# Substitutions in a nanobody modelled against a PTS EIIA domain

The starting design was a 114-residue nanobody (VHH) directed at a PTS EIIA type-4 domain-containing protein from Tissierellales. All structures and binding outcomes here were predicted by computer, and none was measured.

Target sequence: MVKLIITGHGRFSDGMLDGINFIMGIQKDIIKVEFNNIDLEIYSNKIEDIIKSSKEGTLIFTDIIGGTPFRISTILGMKYDNVYVVTGTNISMIIESIIKREVMPLKELVEQITNVGKNAVQVFDKKSIAEKSRNINNLN

Starting nanobody: QVQLVESGGGLVQAGGSLRLSCAASGSIANANLLGWYRQAPGKQRELVAAIARAGMIIYADSVKGRFTLSRDNAKNTVYLQMNSLKPEDTAVYYCNVRLEDSYWGQGTQVTVSS

Structure prediction before any mutation:
């Protein structure tokens, strides 16, 4: 099974995994790795050990582009086959990967996850709702 | 270890309906994910519909409004009501139940003729 790593600054991975477990229940092969007051070599070795243990590939979710979790994950992704790194992670990306990782090639899954993540980012807009109500009434 | 047995497949004309059932040999009440996938000849297995533990239901875009996923925990059974069937729905339909491990049924053939 493709392994999922959730990693980021502070308790980012803890909060994401807690939310995932509440919504989905506990899922196998989802590992959190905190970047929180940790030696960089120890942190890098934790990520690398998970990558080495994965038989079917690894998908790494990082919090912010250009941060240390992203940079180390990208370096390791260049070193190993079938490792993909996603940044700017929201919970919808992780849920999508949990649902599809058993039936979809990892390369294709990563492309769908970026689209899912972008589409999940929305703003509630009172003006848009009011305009839709007037248009519905006019269209009758 | 959980065994899953699908039933309810068959041949149906376009516009018709089928109801698939998946009987589990053990409790599904605490399943983390459960639902249906399908595989047409020469294609990858794809999601049809799934229920997450907290009750969120996810449908593939191609089946929204036509298919309804449901469960009966007392009977340890997952259902897929398939209405307004199209030839493009022709596939082997697989039940999936995810507890600690992921369990798959053997599949049931659905064939929709025009």
């Amino acid at each position: 099974m493709v392994k999922l790593i959730i990693t980021g600054h502070g308790r980012f991975s803890d909060g994401m995994l807690d939310g995932i477990n509440f919504i989905m229940g506990i899922q196998k092969d989802i590992i959190k790795v905190e970047f929180n007051n940790i030696d960089l070599e120890i942190y890098s070795n934790k990520i690398e050990d998970i990558i080495k243990s994965s038989k079917e590939g690894t998908l790494i979710f990082t919090d912010i582009i250009g941060g240390t979790p992203f940079r180390i994950s990208t370096i390791l992704g260049m070193k190993y086959d079938n490792v993909y790194v996603v940044t700017g992670t929201n919970i919808s990306m992780i849920i999508e990967s949990i649902i599809k990782r058993e039936v979809m090639p990892l390369k294709e899954l990563v492309e769908q996850i970026t689209n899912v993540g972008k589409n999940a980012v929305q703003v509630f807009d009172k003006k848009s709702i009011a305009e839709k109500s007037r248009n519905i009434n006019n269209l009758n | 270890q959980v065994q899953l047995v699908e039933s309810g497949g068959g041949l149906v004309q376009a516009g018709g309906s089928l109801r698939l059932s998946c009987a589990a040999s053990g409790s599904i009440a605490n399943a983390n994910l459960l639902g249906w996938y399908r595989q047409a000849p020469g294609k990858q297995r794809e999601l049809v519909a799934a229920i997450a533990r907290a009750g969120m239901i996810i449908y593939a875009d191609s089946v929204k409004g036509r298919f309804t996923l449901s469960r009966d925990n007392a009977k340890n059974t997952v259902y897929l009501q398939m209405n307004s069937l199209k030839p493009e729905d022709t596939a082997v339909y697989y039940c999936n139940v995810r507890l600690e491990d992921s369990y798959w049924g053997q599949g049931t053939q659905v064939t929709v003729s025009s």

Residues are numbered sequentially along each chain rather than by an antibody scheme. The nanobody's CDR1 and CDR2 lay against target I23–I26, where a helix ends in a loop. Its framework covered target I99, V103 and P105, while CDR3 reached target K28 and E102. Each design was made from, and compared with, the best so far, termed the incumbent.

## 1. S102V

Binding-wise, the S102V variant was predicted to be impaired. In CDR3, S102 had hydrogen-bonded to target E102, a role valine cannot fill without a hydroxyl. The variant could not be placed reliably on the target, so this explanation remained an inference.

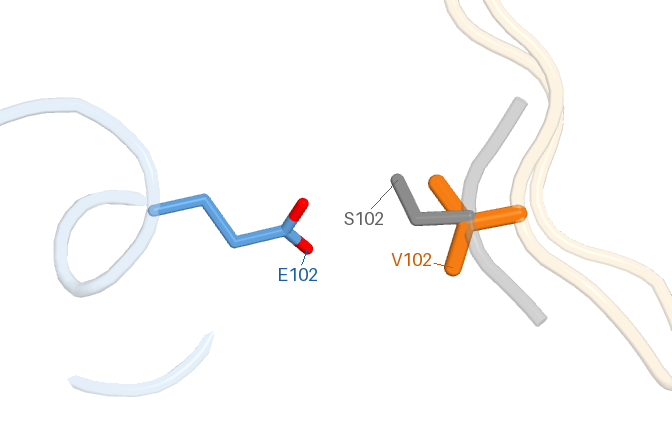
S102V beside target E102, with the old side chain in gray, the new one in orange and the target in blue. Dashes in these pictures mark polar contacts in a single prediction; some don't hold up in repeat predictions, and the text doesn't count them.

## 2. N96T

The N96T variant was modelled as about as good a binder as the incumbent. CDR3 residue N96 had only grazed target E102, and threonine made no persistent contact. Elsewhere, binder W104 lost its hydrogen bond to target E102, while binder R98 no longer sat near the like-charged target R101, changes that may have offset each other. The starting design was retained.

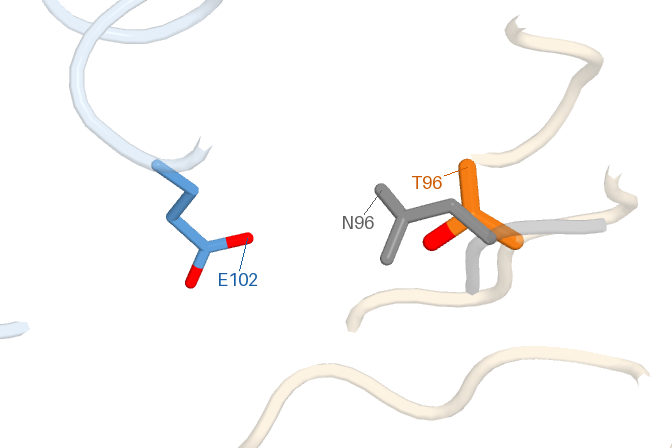
N96T near target E102.

## 3. R53K and R98Q

Together, R53K and R98Q improved predicted binding. In CDR2, K53 kept the backbone hydrogen bond to target I23 and the packing against M24, but lost touch with G25. In CDR3, R98 had bonded to the backbone of target I98 while lying close to target R101. Neutral Q98 bonded to target Q27 instead, plausibly relieving repulsion between positive charges. Binder M56 also gained contact with target I95, and binder W104 lost its bond to target E102. This design alone could not apportion the credit, and both substitutions passed into the new incumbent.

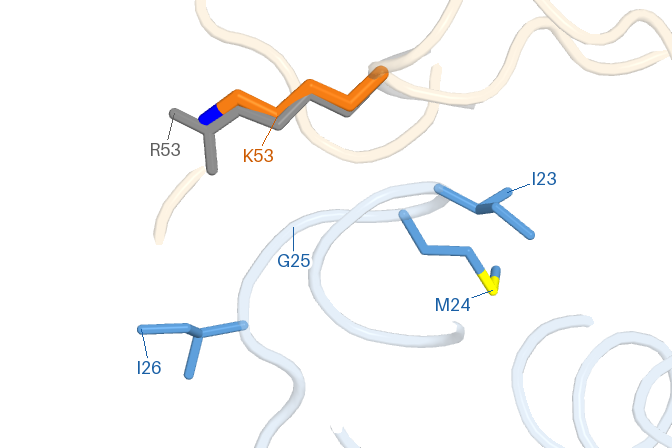
R53K with target I23, M24, G25 and I26.

## 4. N32L

Predicted affinity after N32L was reduced. In CDR1, N32 had rested against target M24 and G25 and hydrogen-bonded to the backbone of I26. Leucine, similar in size but nonpolar, kept only the G25 contact, and binder L33 lost its hold on target M24. A new backbone hydrogen bond between binder E100 and target K28 apparently did not compensate.

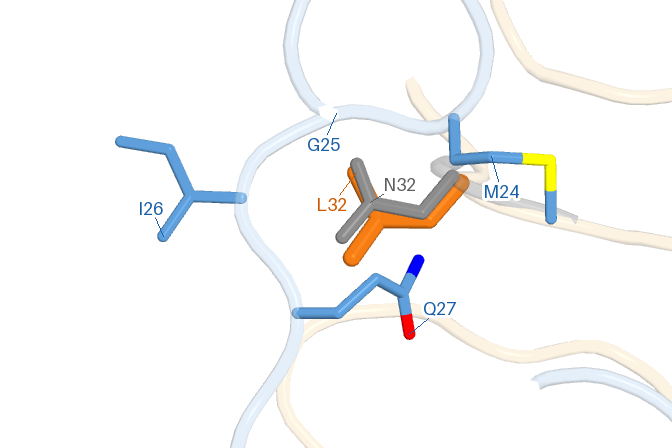
N32L with target M24, G25, I26 and Q27.

## 5. L33A

The L33A variant was predicted to bind far less well, and its position on the target was uncertain. L33 in CDR1 had leaned on target M24. Trimming it to a methyl group probably left that hydrophobic contact unfilled.

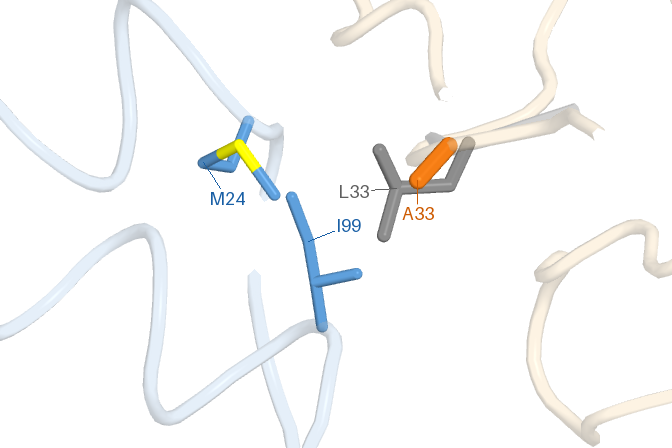
L33A with target M24 and I99.

## 6. N32G and A54M

The variant carrying N32G and A54M was modelled as a much worse binder than the incumbent, with no dependable binding mode. Glycine removed the amide that had bonded to target I26. Methionine added bulk in CDR2, where A54 had nestled against target F22 and I23 and bonded to the I23 backbone. Either substitution could have been responsible.

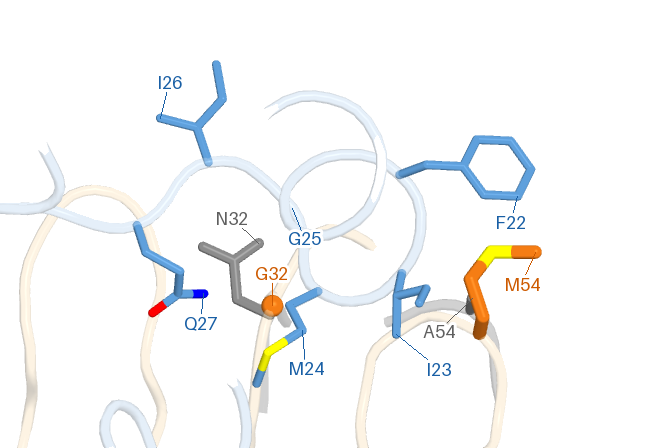
N32G and A54M with target F22 through Q27.

## 7. Q98T

Q98T greatly weakened predicted binding and left the complex poorly defined. Q98 had hydrogen-bonded to target Q27. Threonine is also polar, but its short, branched side chain may have lacked the reach that both glutamine and arginine offered.

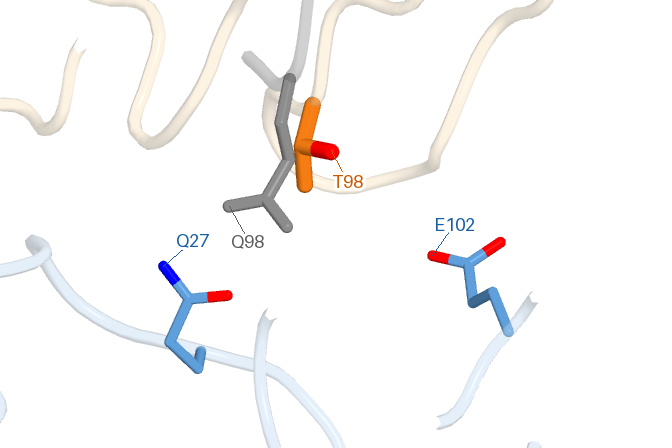
Q98T with target Q27 and E102.

## 8. N32T

Computed affinity after N32T was sharply reduced, and no reliable arrangement emerged. As leucine had also fared poorly, the asparagine amide seemed particularly suited to the backbone of target I26. A hydroxyl on a branched side chain was apparently no substitute.

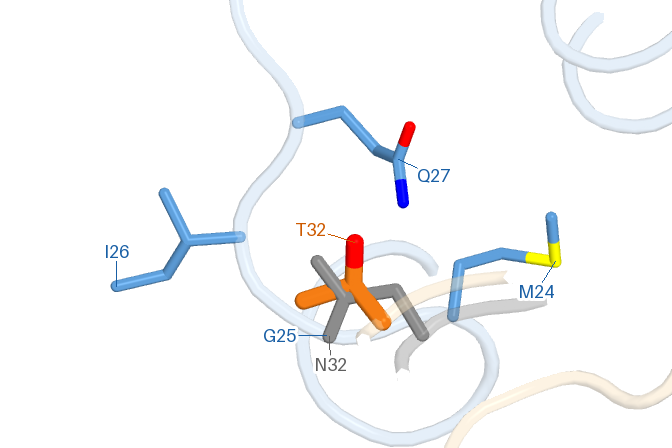
N32T with target M24, G25, I26 and Q27.

## 9. A54M and D101Q

With A54M and D101Q, predicted binding was impaired and the nanobody's placement was doubtful. Methionine again replaced the small residue facing target F22 and I23, while glutamine removed the charge behind the salt bridge from CDR3 residue D101 to target K28. The two effects could not be separated.

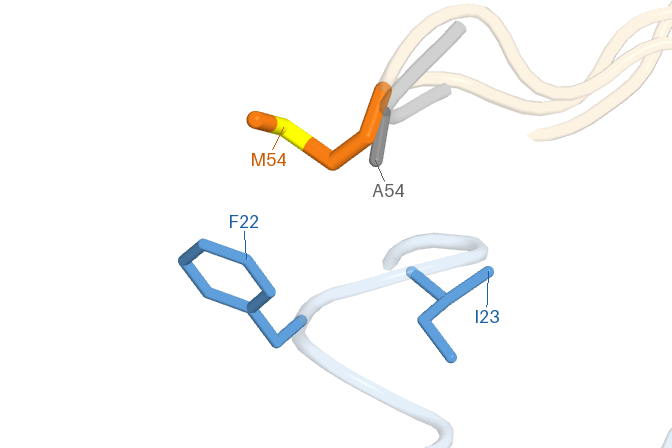
A54M with target F22 and I23.

## 10. A52P

The A52P variant was expected to be a far worse binder than the incumbent and yielded no trustworthy complex. A52 had contacted target I23. Proline restricts the backbone and lacks an amide hydrogen, so it may have distorted CDR2 just ahead of K53 and A54, both backbone-bonded to target I23.

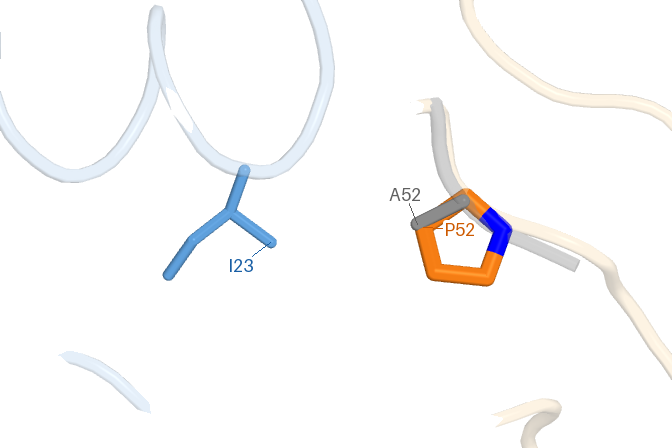
A52P beside target I23.

## 11. K53R and M56I

K53R with M56I had no appreciable effect on predicted binding. Arginine kept the backbone bond to target I23 and the M24 contact, and additionally touched G25. In CDR2, M56 had met target I95, whereas I56 met target I23, exchanging one hydrophobic partner for another. Neither substitution was carried forward.

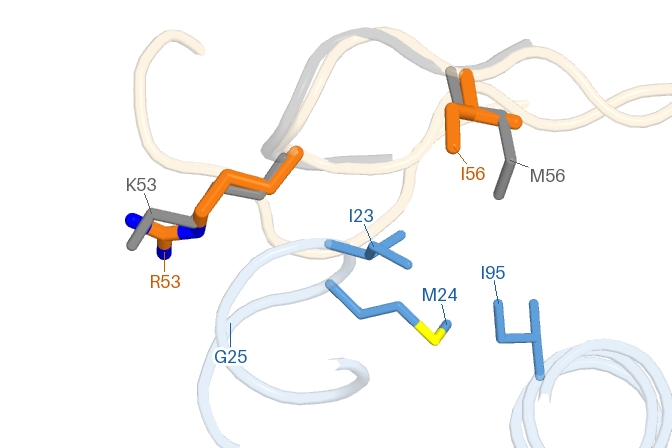
K53R and M56I with target I23, M24, G25 and I95.

## 12. K53R

Predicted affinity after K53R alone was essentially unchanged. Both side chains lay against target M24, and the bond to target I23 came from the backbone they share. This reversion suggested that the gain in design 3 came mainly from R98Q. The incumbent kept lysine.

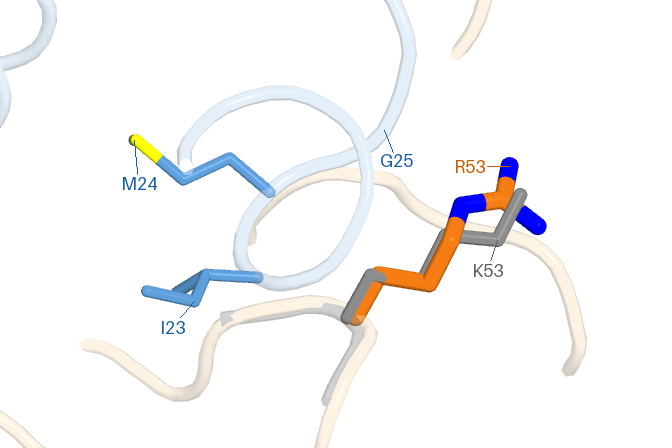
K53R with target I23, M24 and G25.

## 13. L33I

Binding-wise, the L33I variant was predicted to be improved. Isoleucine contacted target M24 just as leucine had, and a hydrogen bond from framework Q44 to target E108 disappeared. The contacts thus did not explain the gain, although branching nearer the backbone may have given a better fit. This design became the incumbent.

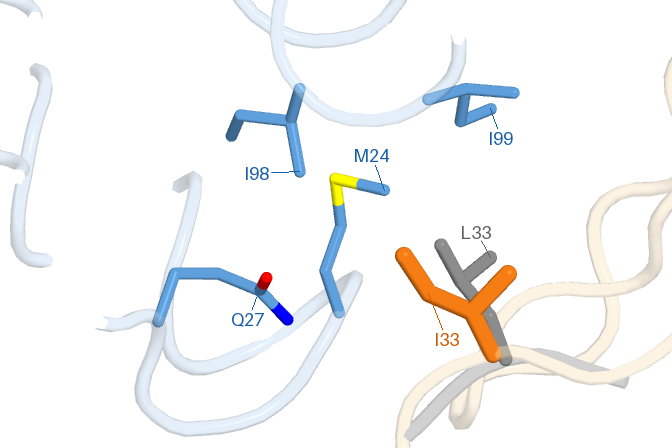
L33I with target M24, Q27, I98 and I99.

## 14. N32F and A52V

The variant with N32F and A52V was modelled as a far worse binder than the incumbent and could not be positioned with confidence. Phenylalanine replaced the amide bonded to target I26 with a bulky ring, while valine enlarged the residue facing target I23 and M24. Earlier results cast suspicion on position 32, but valine's effect was not isolated.

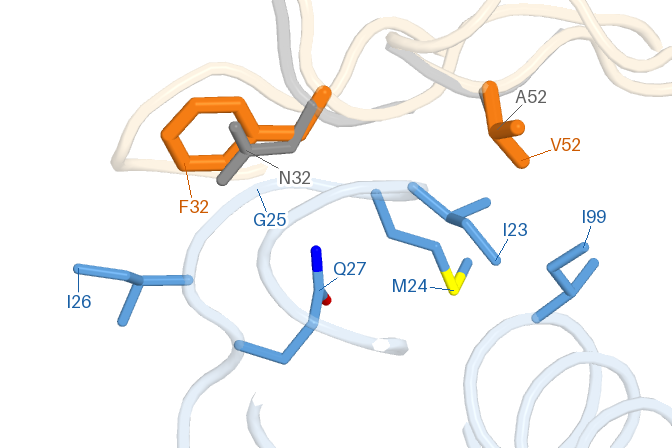
N32F and A52V with target I23 through Q27 and I99.

## 15. I33S

I33S strongly weakened predicted binding, leaving the interface unresolved. Small, polar serine is a poor partner for target M24. Together with the alanine result, this implied that position 33 needed a sizeable hydrophobic side chain.

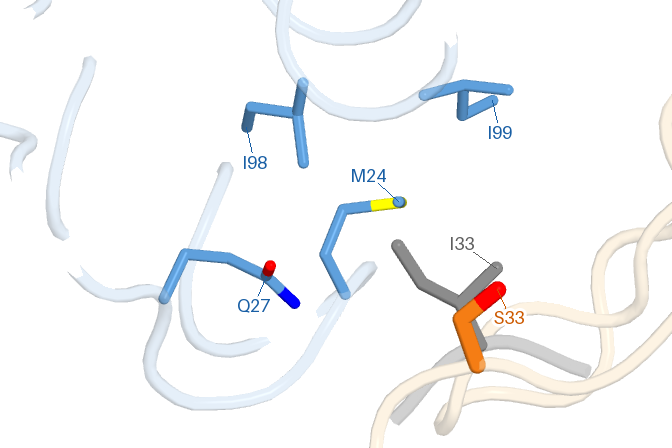
I33S with target M24, Q27, I98 and I99.

## 16. A52L

Computed affinity after A52L was improved. Like alanine, leucine contacted target I23 and M24, and it probably covered this nonpolar patch more fully without proline's backbone constraint. Binder Q44 regained its bond to target E108, while binder M56 and I58 lost contact with target I95 and I99, respectively. The substitution was carried into the new incumbent.

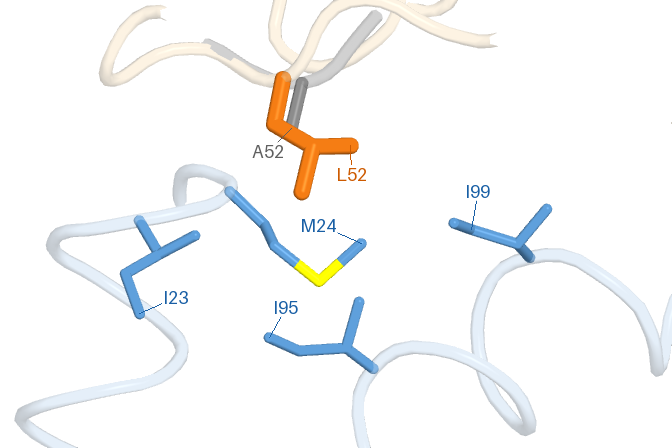
A52L with target I23, M24, I95 and I99.

## 17. N32D and A54L

With N32D and A54L, predicted binding was severely impaired. L54 preserved alanine's contacts with target F22 and I23, including the backbone bond. D32 touched only target G25, losing the M24 contact and the I26 bond, perhaps because a carboxylate cannot donate a hydrogen bond as an amide can. This pointed toward N32D, though A54L was not tested alone.

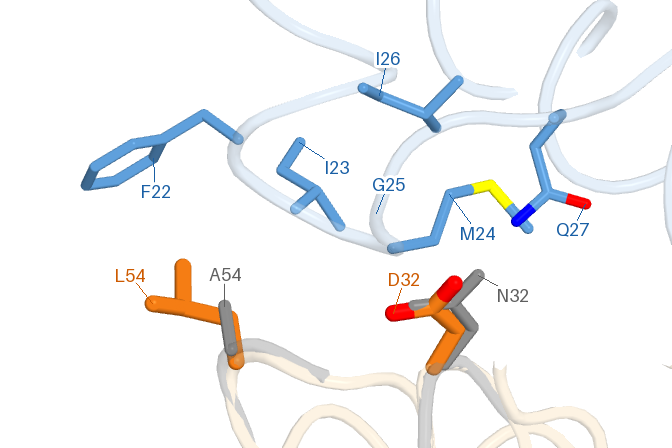
N32D and A54L with target F22 through Q27.

## The final design

Design 16, carrying L33I, A52L, R53K and R98Q, was the best overall. It was predicted to bind far better than the starting nanobody, with moderate confidence in the modelled interface.

Final nanobody: QVQLVESGGGLVQAGGSLRLSCAASGSIANANILGWYRQAPGKQRELVAAILKAGMIIYADSVKGRFTLSRDNAKNTVYLQMNSLKPEDTAVYYCNVQLEDSYWGQGTQVTVSS

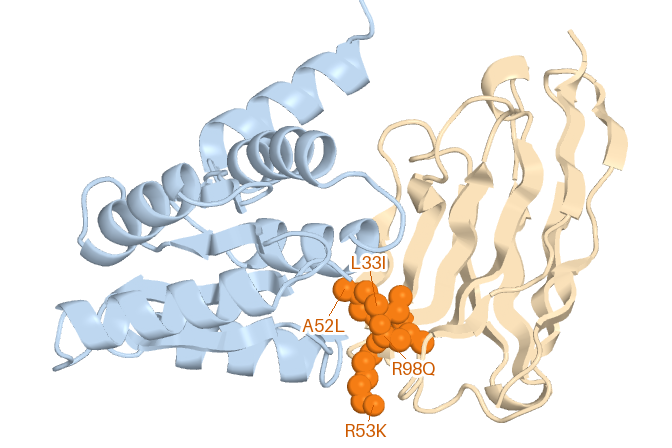
The final complex, with the target in pale blue, the nanobody in pale orange and side chains differing from the start as orange spheres.

## What the predictions favored

The predictions favored hydrophobic cover for target I23 and M24, best supplied by binder I33 and L52, alongside backbone bonds from binder positions 53 and 54 to target I23. Lysine and arginine served equally at 53. Around this patch, they favored asparagine at 32 for the target I26 backbone and a long, neutral glutamine at 98 for target Q27. The best design also kept the salt bridge from binder D101 to target K28. Its framework residues Y37, R45, L47 and W104 covered target I99 and V103, and Q44 bonded to target E108, though none of these framework positions was varied.

The predictions disfavored every tested replacement of binder N32, small residues at 33, proline at 52, threonine at 98 and valine at 102. Larger residues at 54 and loss of the charge at 101 appeared only in unfavorable pairs, so the case against them was less certain.